Side-chain swaps in a nanobody designed against a YceD family protein

The target is a YceD family protein from Paeniroseomonas aquatica.

Target sequence: MPPELTLPEFHRPVPLGTVGQAGRRLALEATPEECAALAGRLGILDLASLTASLQLLPEEGGSVRVEGRLVARLTQACVVSLDPVGQAVDEEIAFRLLPPGREPQDGPDDIDEIESPDGIADLGEALAELLALALDPYPRAPAAELPAEAGGAVTGGFAALAALRRKG

Starting nanobody, numbered sequentially rather than by an antibody scheme: QVKLEESGGGLVQAGGSLRLSCAASGSIDGFASIGWFRQAPGKEREFVADIFIRSGKKYYADSVKGRFTIYRDNYKNTVYLQMNSLKPEDTAVYYCNAQSQDGRDDYWGQGTQVTVSS

Structure prediction before any mutation:
């Protein structure tokens, strides 16, 4: 029986109560095995590395603000040629970990909020979700040409077909 | 039980340079990162820089980017912080910190004083 039922690929549980008044730095790096599992989950060809350097800052009311940088090296398939395309993610990130019983809502600083129902937040899972959002939706090799109507409202066919209809 | 020993602090004039060393007493392969924090009088301890042991990826606080460089010795369990173009605002006790891969344990050195005079 595979243990996929409850075990996330990149699991880094952090109890909110361990974050003291001065805050806490958290340095996270996926292992090669975790990178391989995440690549499968994300539908990408390869995840060479995933790191984050985070500062956890306590807030009034029991929430924890997380700020830092997320860095990944990965390979996606070109949307045109399917050739491997190397990609880098290097982004500033910020989010809030909510204590038990608080639900996400639009806050005054408009950052993402993550529930922690048992007072424990899985920061590995949070980073995996942020990485998923940062992936290039249209990865393209430098020499590849993308059909012109890829982002247009066309009733069907590729950019070449749309161009032919316009001329003809 | 890994012990971290800092060295290389001292007094320097603004614009000068120092190199800090953090030597670990044992293998560092169990750590995600080794890096540096600093604490000025009356201020909270703040992140300066770290390097991830497996990937070699480096992170810097915005206040030190372009001036400080972190790197490791390939043969020794030692991480260095090269500090160039030092400013009076860099005056602080600098602490070496290592974090375990699972994020549960932090190890701290004793600190080394850096003082930058005008």
């Amino acid at each position: 029986m595979p243990p996929e039922l409850t075990l996330p690929e990149f699991h880094r549980p952090v109890p909110l109560g361990t974050v003291g008044q001065a805050g806490r730095r958290l340095a996270l790096e996926a292992t090669p095995e975790e990178c391989a599992a995440l690549a499968g989950r994300l539908g990408i060809l390869d995840l060479a590395s995933l790191t984050a350097s985070l500062q956890l800052l306590p807030e009034e009311g029991g929430s924890v603000r997380v700020e830092g940088r997320l860095v990944a090296r990965l390979t996606q398939a070109c949307v045109v040629s399917l050739d491997p395309v190397g990609q880098a993610v290097d982004e500033e990130i910020a989010f809030r970990l909510l204590p038990p019983g608080r639900e996400p809502q639009d806050g005054p600083d408009d950052i993402d909020e993550i529930e922690s129902p048992d007072g424990i937040a899985d920061l590995g899972e949070a980073l995996a979700e942020l990485l998923a959002l940062a992936l290039d939706p249209y990865p393209r090799a430098p020499a590849a040409e993308l059909p012109a109507e890829a982002g247009g409202a066309v009733t069907g066919g590729f950019a070449a077909l749309a161009a032919l209809r316009r001329k003809g | 039980q890994v012990k971290l020993e800092e060295s290389g602090g001292g007094l320097v004039q603004a614009g000068g340079s120092l190199r800090l060393s953090c030597a670990a007493s044992g293998s560092i392969d169990g750590f995600a990162s080794i890096g540096w924090f600093r604490q000025a009088p009356g201020k909270e301890r703040e992140f300066v820089a770290d390097i991830f042991i497996r990937s070699g990826k480096k992170y810097y606080a915005d206040s030190v980017k372009g001036r400080f460089t972190i790197y490791r010795d390939n043969y020794k369990n030692t991480v260095y912080l090269q500090m160039n173009s030092l400013k009076p605002e860099d005056t602080a006790v600098y602490y070496c910190n290592a974090q375990s891969q699972d994020g549960r344990d932090d190890y701290w050195g004793q600190g080394t004083q850096v003082t930058v005079s005008s």

All structures and binding effects described here are predicted by computation, and none has been measured in a laboratory.

The first variant, A32V/S33T, ranks higher than the starting design. In the binder's CDR1, Ala32 only grazes target Ala27 and Glu29, while Ser33 hydrogen-bonds to target Arg25. Val32 and Thr33 both pack against target Ala27. Their added methyl groups plausibly cover this small nonpolar side chain well enough to offset the loss of the hydrogen bond and of binder Gln99's contact with target Leu26. Both swaps are kept, and this variant becomes the template, the design on which further swaps are made.

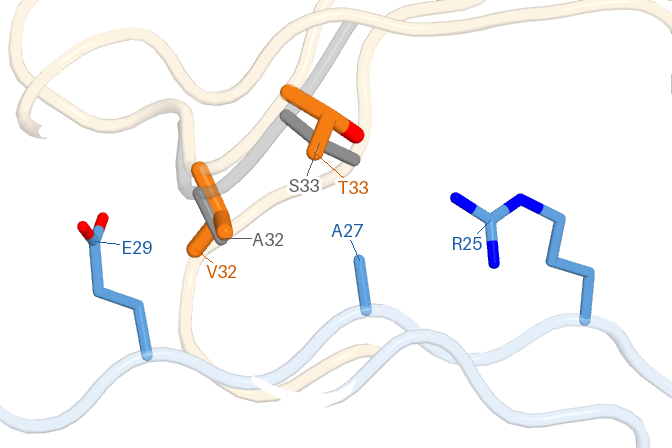
A32V/S33T beside target Arg25, Ala27 and Glu29, with old side chains in gray, new ones in orange and target residues in blue. Only one of the repeated predictions is pictured each time, with dashes for its possible hydrogen bonds; the text goes by what most predictions agree on, which may be fewer bonds.

With D50Y/R54K, the modelled interface deteriorates sharply. In the template's CDR2, Asp50 forms a salt bridge with target Arg25, and Arg54 rests against target Pro32. The variant cannot be placed reliably, so its contacts are unknown. Tyrosine removes the charge that complements Arg25 and lysine lacks arginine's broad guanidinium group, so either swap could be responsible. Neither is kept.

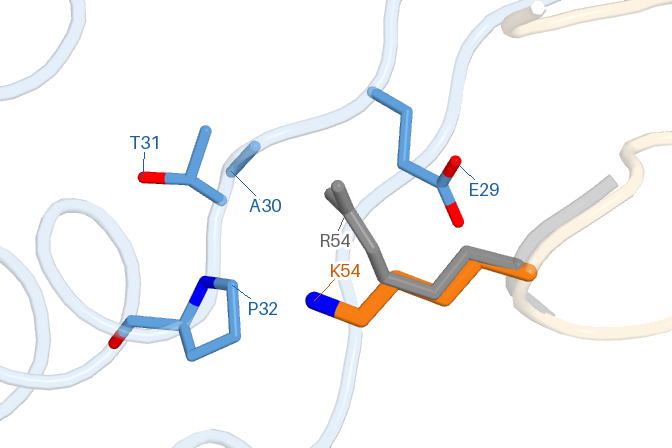
R54K overlaid on the template's pose, near target Glu29, Ala30, Thr31 and Pro32.

F52L/G103K is predicted to be highly damaging and is discarded. Binder Phe52 in CDR2 lies across target Ala27, Glu29 and Thr51, and the backbone of Gly103 in CDR3 hydrogen-bonds to target Arg24. No dependable pose emerges for the variant. Leucine may cover that patch less well than a flat ring, while lysine would bring positive charge toward Arg24.

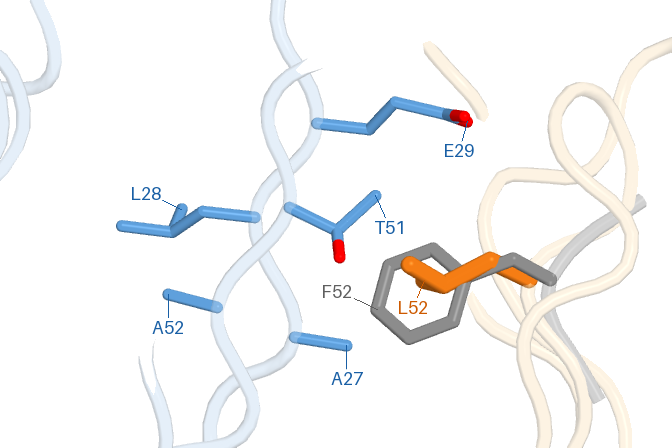
F52L overlaid on the template's pose, near target Ala27, Glu29 and Thr51.

T33L/S55Y/Y59R/D106Q ranks far lower, leaving the template unchanged. In the template, Thr33 contacts target Ala27, Ser55 hydrogen-bonds to target Glu29, and Tyr59 hydrogen-bonds to target Thr51 while lying against Ser53 and Val71. Binder Asp106 has no steady partner. The variant's position is uncertain, but crowding at positions 33 and 55, or repulsion between the new Arg59 and target Arg69, could contribute.

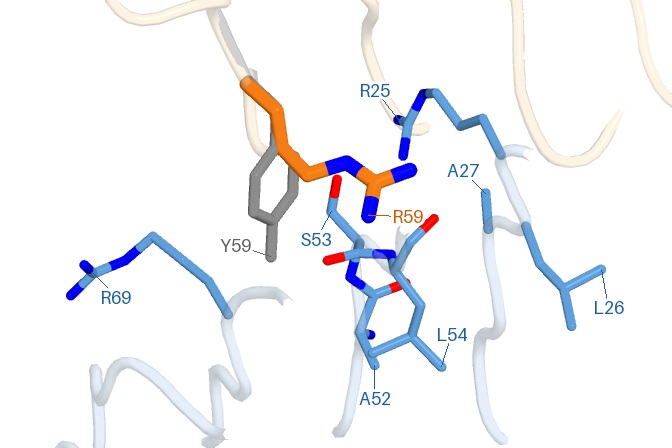
Y59R overlaid on the template's pose, near target Arg25, Ser53 and Arg69.

For T33S/D50Y/G103K/R104H, predicted affinity decreases steeply, and the template stands. The swaps alter binder residues that pack against target Ala27, pair with Arg25, and hydrogen-bond to or brush Arg24. The new contacts cannot be resolved. D50Y and G103K have each appeared in an unfavorable variant already, which suggests that this arginine-rich surface disfavors losing an acid or gaining a base, although neither swap is isolated.

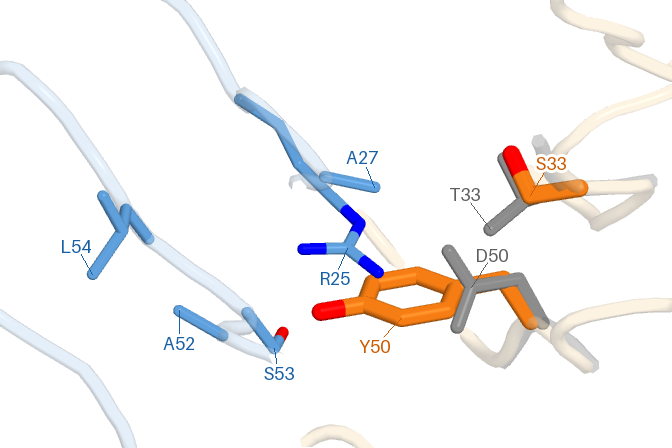
T33S/D50Y overlaid on the template's pose, near target Arg25, Ala27 and Ser53.

The modelled interface improves with K57V/R104Q. Binder Lys57 in CDR2 packs against target Val71 and forms a salt bridge with Asp90, whereas Val57 keeps only the nonpolar contact. Binder Arg104 skims target Arg24, and Gln104 has no steady partner. Elsewhere, binder Val32 and Arg54 gain packing against target Glu29, while Gly103 loses its hydrogen bond. A valine-to-valine match and the removal of a positive charge near Arg24 may both help. The two swaps enter the template.

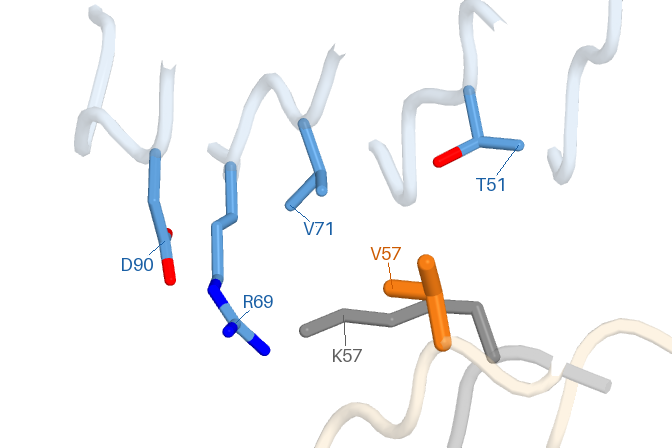
K57V with target Thr51, Arg69, Val71 and Asp90.

G30S/Y59S/Q104Y/D105Y increases predicted affinity by a large margin. Binder Tyr59, which lies against target Ser53 and Arg69, gives way to a serine that hydrogen-bonds to Ser53. The new Tyr104 only brushes target Pro13 and Arg24, and positions 30 and 105 have no steady contact before or after.

Neighboring binder residues also adjust. Gln99 gains packing against target Leu26 and Ala27, and Gly103 recovers its bond to Arg24, while Val32 and Gln101 lose contacts with target Glu29. A smaller residue at position 59 may let the loops settle more closely on the target's strands, but no single swap can be credited. All four are carried forward.

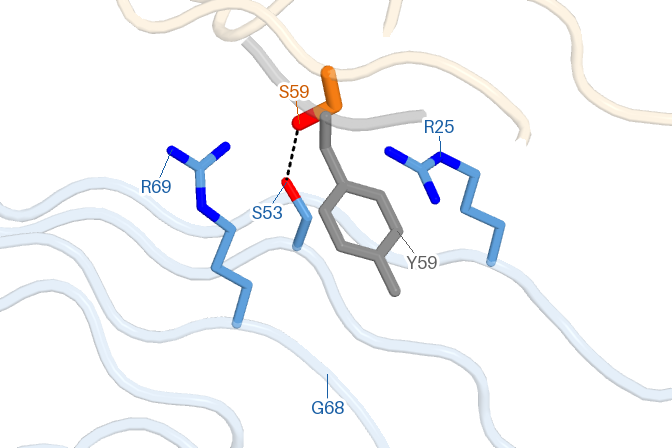
Y59S with target Arg25, Ser53, Gly68 and Arg69.

V32A/F52I/S59Y/G103V is expected to hurt severely and is dropped. The binder shifts, and none of the swapped positions keeps a steady contact, so the links they made to target Ala27, Glu29, Thr51, Ser53 and Arg24 disappear. Binder Val57, Lys58 and Gln99 lose interactions as well. Branched side chains may be poor substitutes for a flat ring at position 52 and a flexible glycine at position 103.

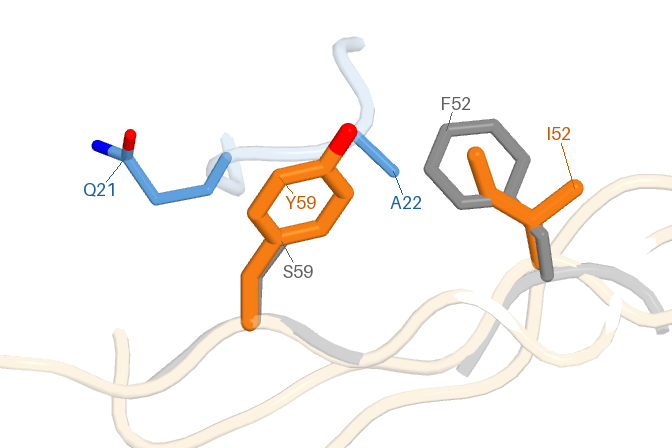
F52I/S59Y with target Gln21 and Ala22, the template binder overlaid on the variant's pose.

R54K/Q99W/G103W/Y104Q ranks far below the template, which is retained. Binder Arg54 now forms a salt bridge with target Glu29, hydrogen-bonds to the Ala30 backbone and packs along Glu29, Thr31 and Pro32, an arrangement lysine may not reproduce. Binder Gln99 and Gly103 hydrogen-bond to the target's Ala27 backbone and to Arg24, respectively, and tryptophans could crowd both sites. Without a reliable pose for the variant, these explanations remain tentative.

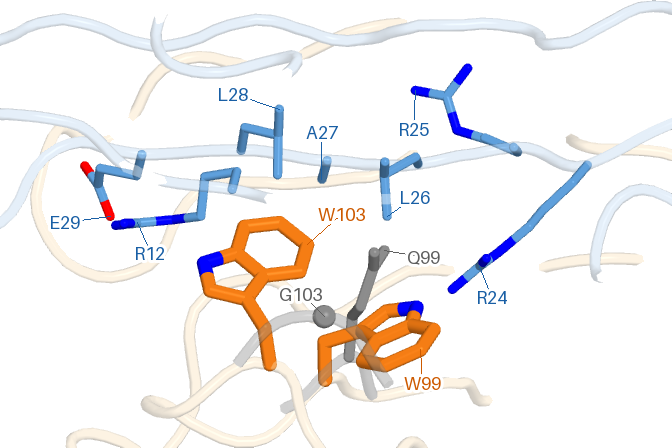
Q99W/G103W overlaid on the template's pose, near target Arg12, Arg24, Leu26 and Ala27.

Predicted affinity decreases with D50E/S55G/K58I/S59Y, and the swaps are not kept. Binder Glu50 hydrogen-bonds to target Ser53 instead of pairing with Arg25, suggesting that length matters here as well as charge. Gly55 loses the serine's hydrogen bonding to target Glu29, and Ile58 lacks the backbone bond that Lys58 makes to target Arg69. Tyr59 bonds to target Thr51 and packs against Ser53, Arg69 and Val71, apparently without compensating. Binder Val32, Gln99 and Gly103 also lose contacts.

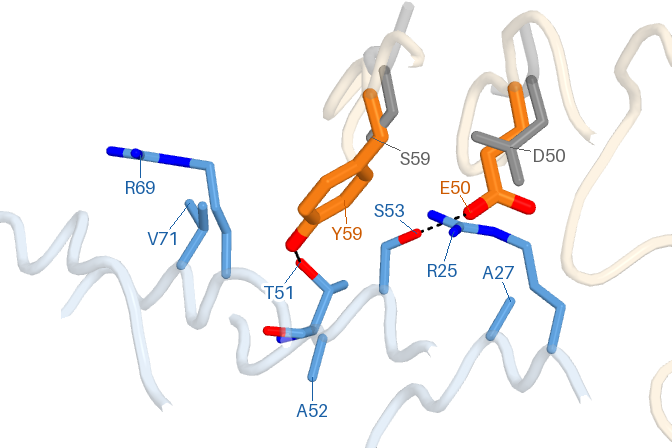
D50E/S59Y with target Arg25, Thr51, Ser53, Arg69 and Val71.

The variant V57M/Y104L ranks lower and is set aside. Binder Met57 reaches target Thr51 in addition to the Val71 that valine already contacts. Leu104 makes a backbone hydrogen bond to target Arg24, which Tyr104 touches only lightly. These look like gains, so the contacts do not explain the result.

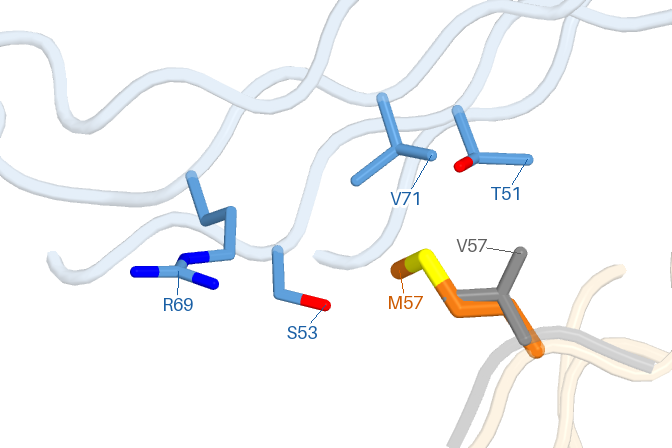
V57M with target Thr51, Ser53, Arg69 and Val71.

With D50N/S59T, the modelled interface deteriorates greatly, so the template stays. Asn50 has no steady contact in place of the salt bridge to target Arg25, and Thr59 merely grazes Arg25, Ser53 and Arg69 instead of bonding to Ser53. The binder moves, separating its Thr33 from target Ala27 and its Arg54 from target Glu29. Asparagine is close to aspartate in size, which points to the lost charge, although threonine's extra methyl group may also interfere.

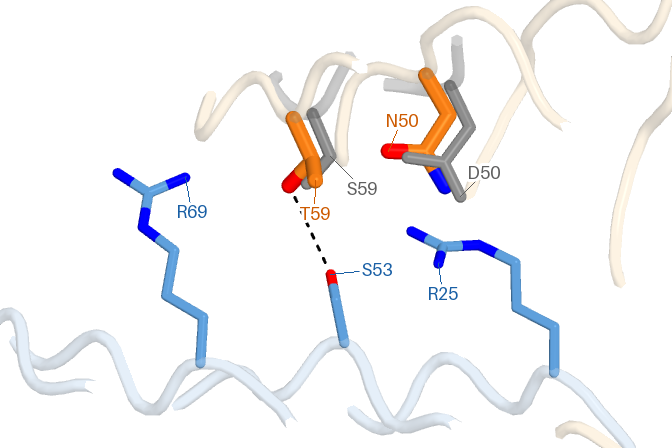
D50N/S59T with target Arg25, Ser53 and Arg69.

F52A/K58P is predicted to be very damaging and is not adopted. No trustworthy placement is found. Alanine removes the ring that covers target Ala27, Glu29 and Thr51. Proline restricts the backbone and has no amide hydrogen, so it could disturb the stretch of CDR2 where Lys58 bonds to target Arg69.

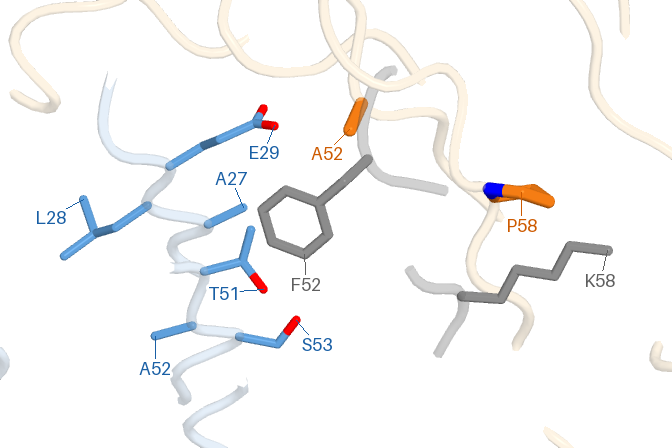
F52A/K58P with target Ala27, Glu29, Thr51 and Ser53.

V32K/F52I/V57S/Y104R brings a large decrease in predicted affinity, and the template is unchanged. The variant's contacts cannot be assigned. Lysine and serine put charged or polar groups where the binder's valines meet target Ala27 and Val71, isoleucine removes the Phe52 ring, and arginine returns positive charge near target Arg24. Weaker nonpolar packing is a plausible cause.

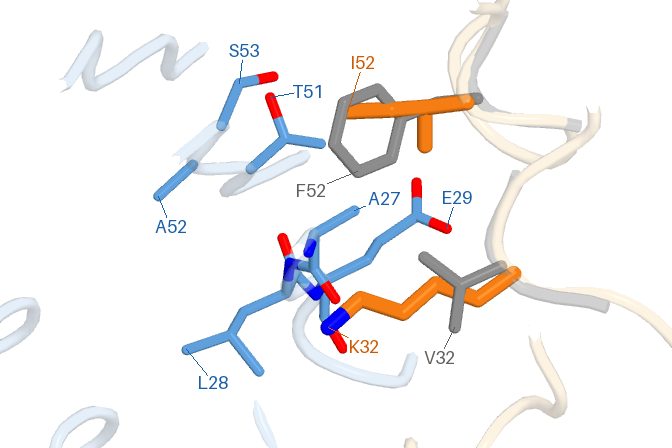
V32K/F52I overlaid on the template's pose, near target Ala27, Glu29 and Thr51.

F52L/R54K/G103R/Y104L ranks much lower and is discarded. It alters both Phe52 and Arg54, which pack against target Glu29, together with the CDR3 segment beside target Arg24, and it yields no credible pose. Arg103 might be repelled by Arg24. However, variants with uncharged valine or tryptophan there also fare poorly, so a need for glycine's size or flexibility fits the evidence more broadly.

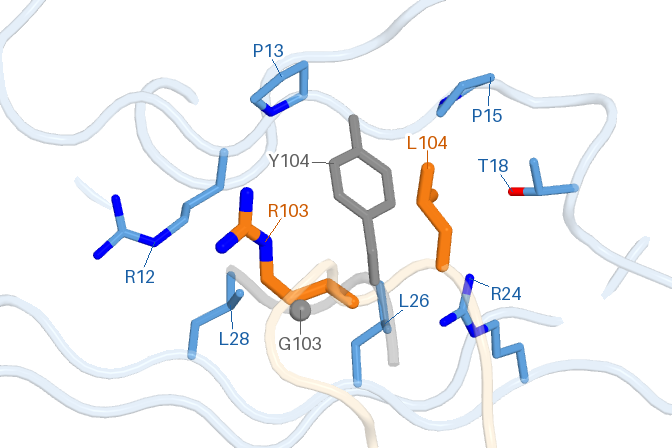
G103R/Y104L with target Arg12, Pro13, Arg24 and Leu26.

V32A/F52L/Q99F/Y104W is expected to hurt greatly, and none of its swaps is kept. Binder Val32, Phe52 and Gln99 all converge on target Ala27, while Tyr104 makes only glancing contact. The variant has no well-defined pose. Phenylalanine cannot supply a side-chain hydrogen bond to the Ala27 backbone, and the smaller residues at positions 32 and 52 probably loosen the surrounding packing.

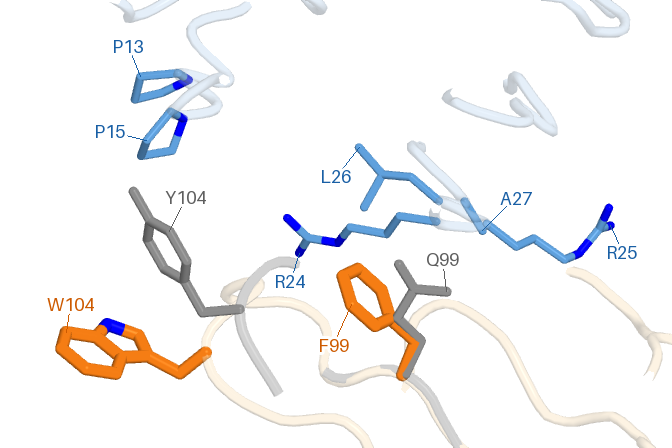
Q99F/Y104W overlaid on the template's pose, near target Pro13, Arg24, Leu26 and Ala27.

The best design overall carries G30S/A32V/S33T/K57V/Y59S/R104Y/D105Y relative to the start. It ranks far higher than the starting nanobody, and its interface is predicted with confidence.

Final sequence: QVKLEESGGGLVQAGGSLRLSCAASGSIDSFVTIGWFRQAPGKEREFVADIFIRSGVKSYADSVKGRFTIYRDNYKNTVYLQMNSLKPEDTAVYYCNAQSQDGYYDYWGQGTQVTVSS

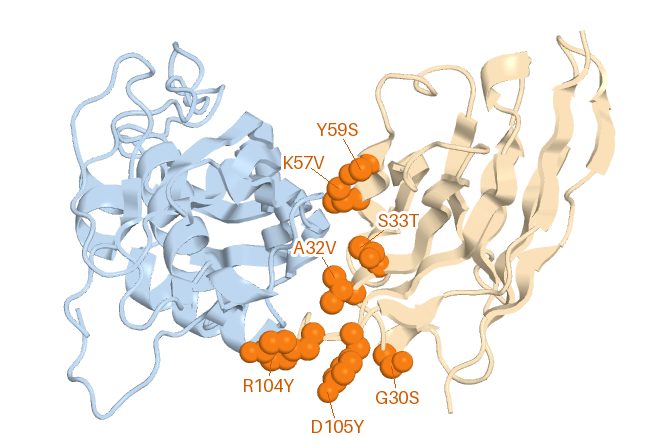
The final complex, with the target in pale blue, the binder in pale orange and side chains that differ from the start as orange spheres.

For this target, the predictions favor an interface carried largely by CDR2. It has a short acid, Asp50, facing target Arg25, and an aromatic ring, Phe52, over target Ala27, Glu29 and Thr51. Binder Arg54 and Ser55 supply positive charge and hydrogen bonds around target Glu29, and the Lys58 backbone bonds to target Arg69. Compact side chains are favored around this core, with Val32 and Thr33 against target Ala27, Val57 against Val71, and Ser59 bonding to Ser53. In CDR3, the predictions favor a polar Gln99 at the target's Ala27 backbone and a glycine at position 103 beside Arg24. Binder Ser30, Tyr104 and Tyr105 accompany the largest gain but have no clear contact role.

The predictions disfavor neutralizing or lengthening Asp50, replacing Phe52 with an aliphatic residue, exchanging Arg54 for lysine, and adding bulk at positions 99 or 103. Extra positive charge near the target's arginines also appears unfavorable. Because every variant combines swaps, these preferences are inferred from recurring patterns rather than established one residue at a time.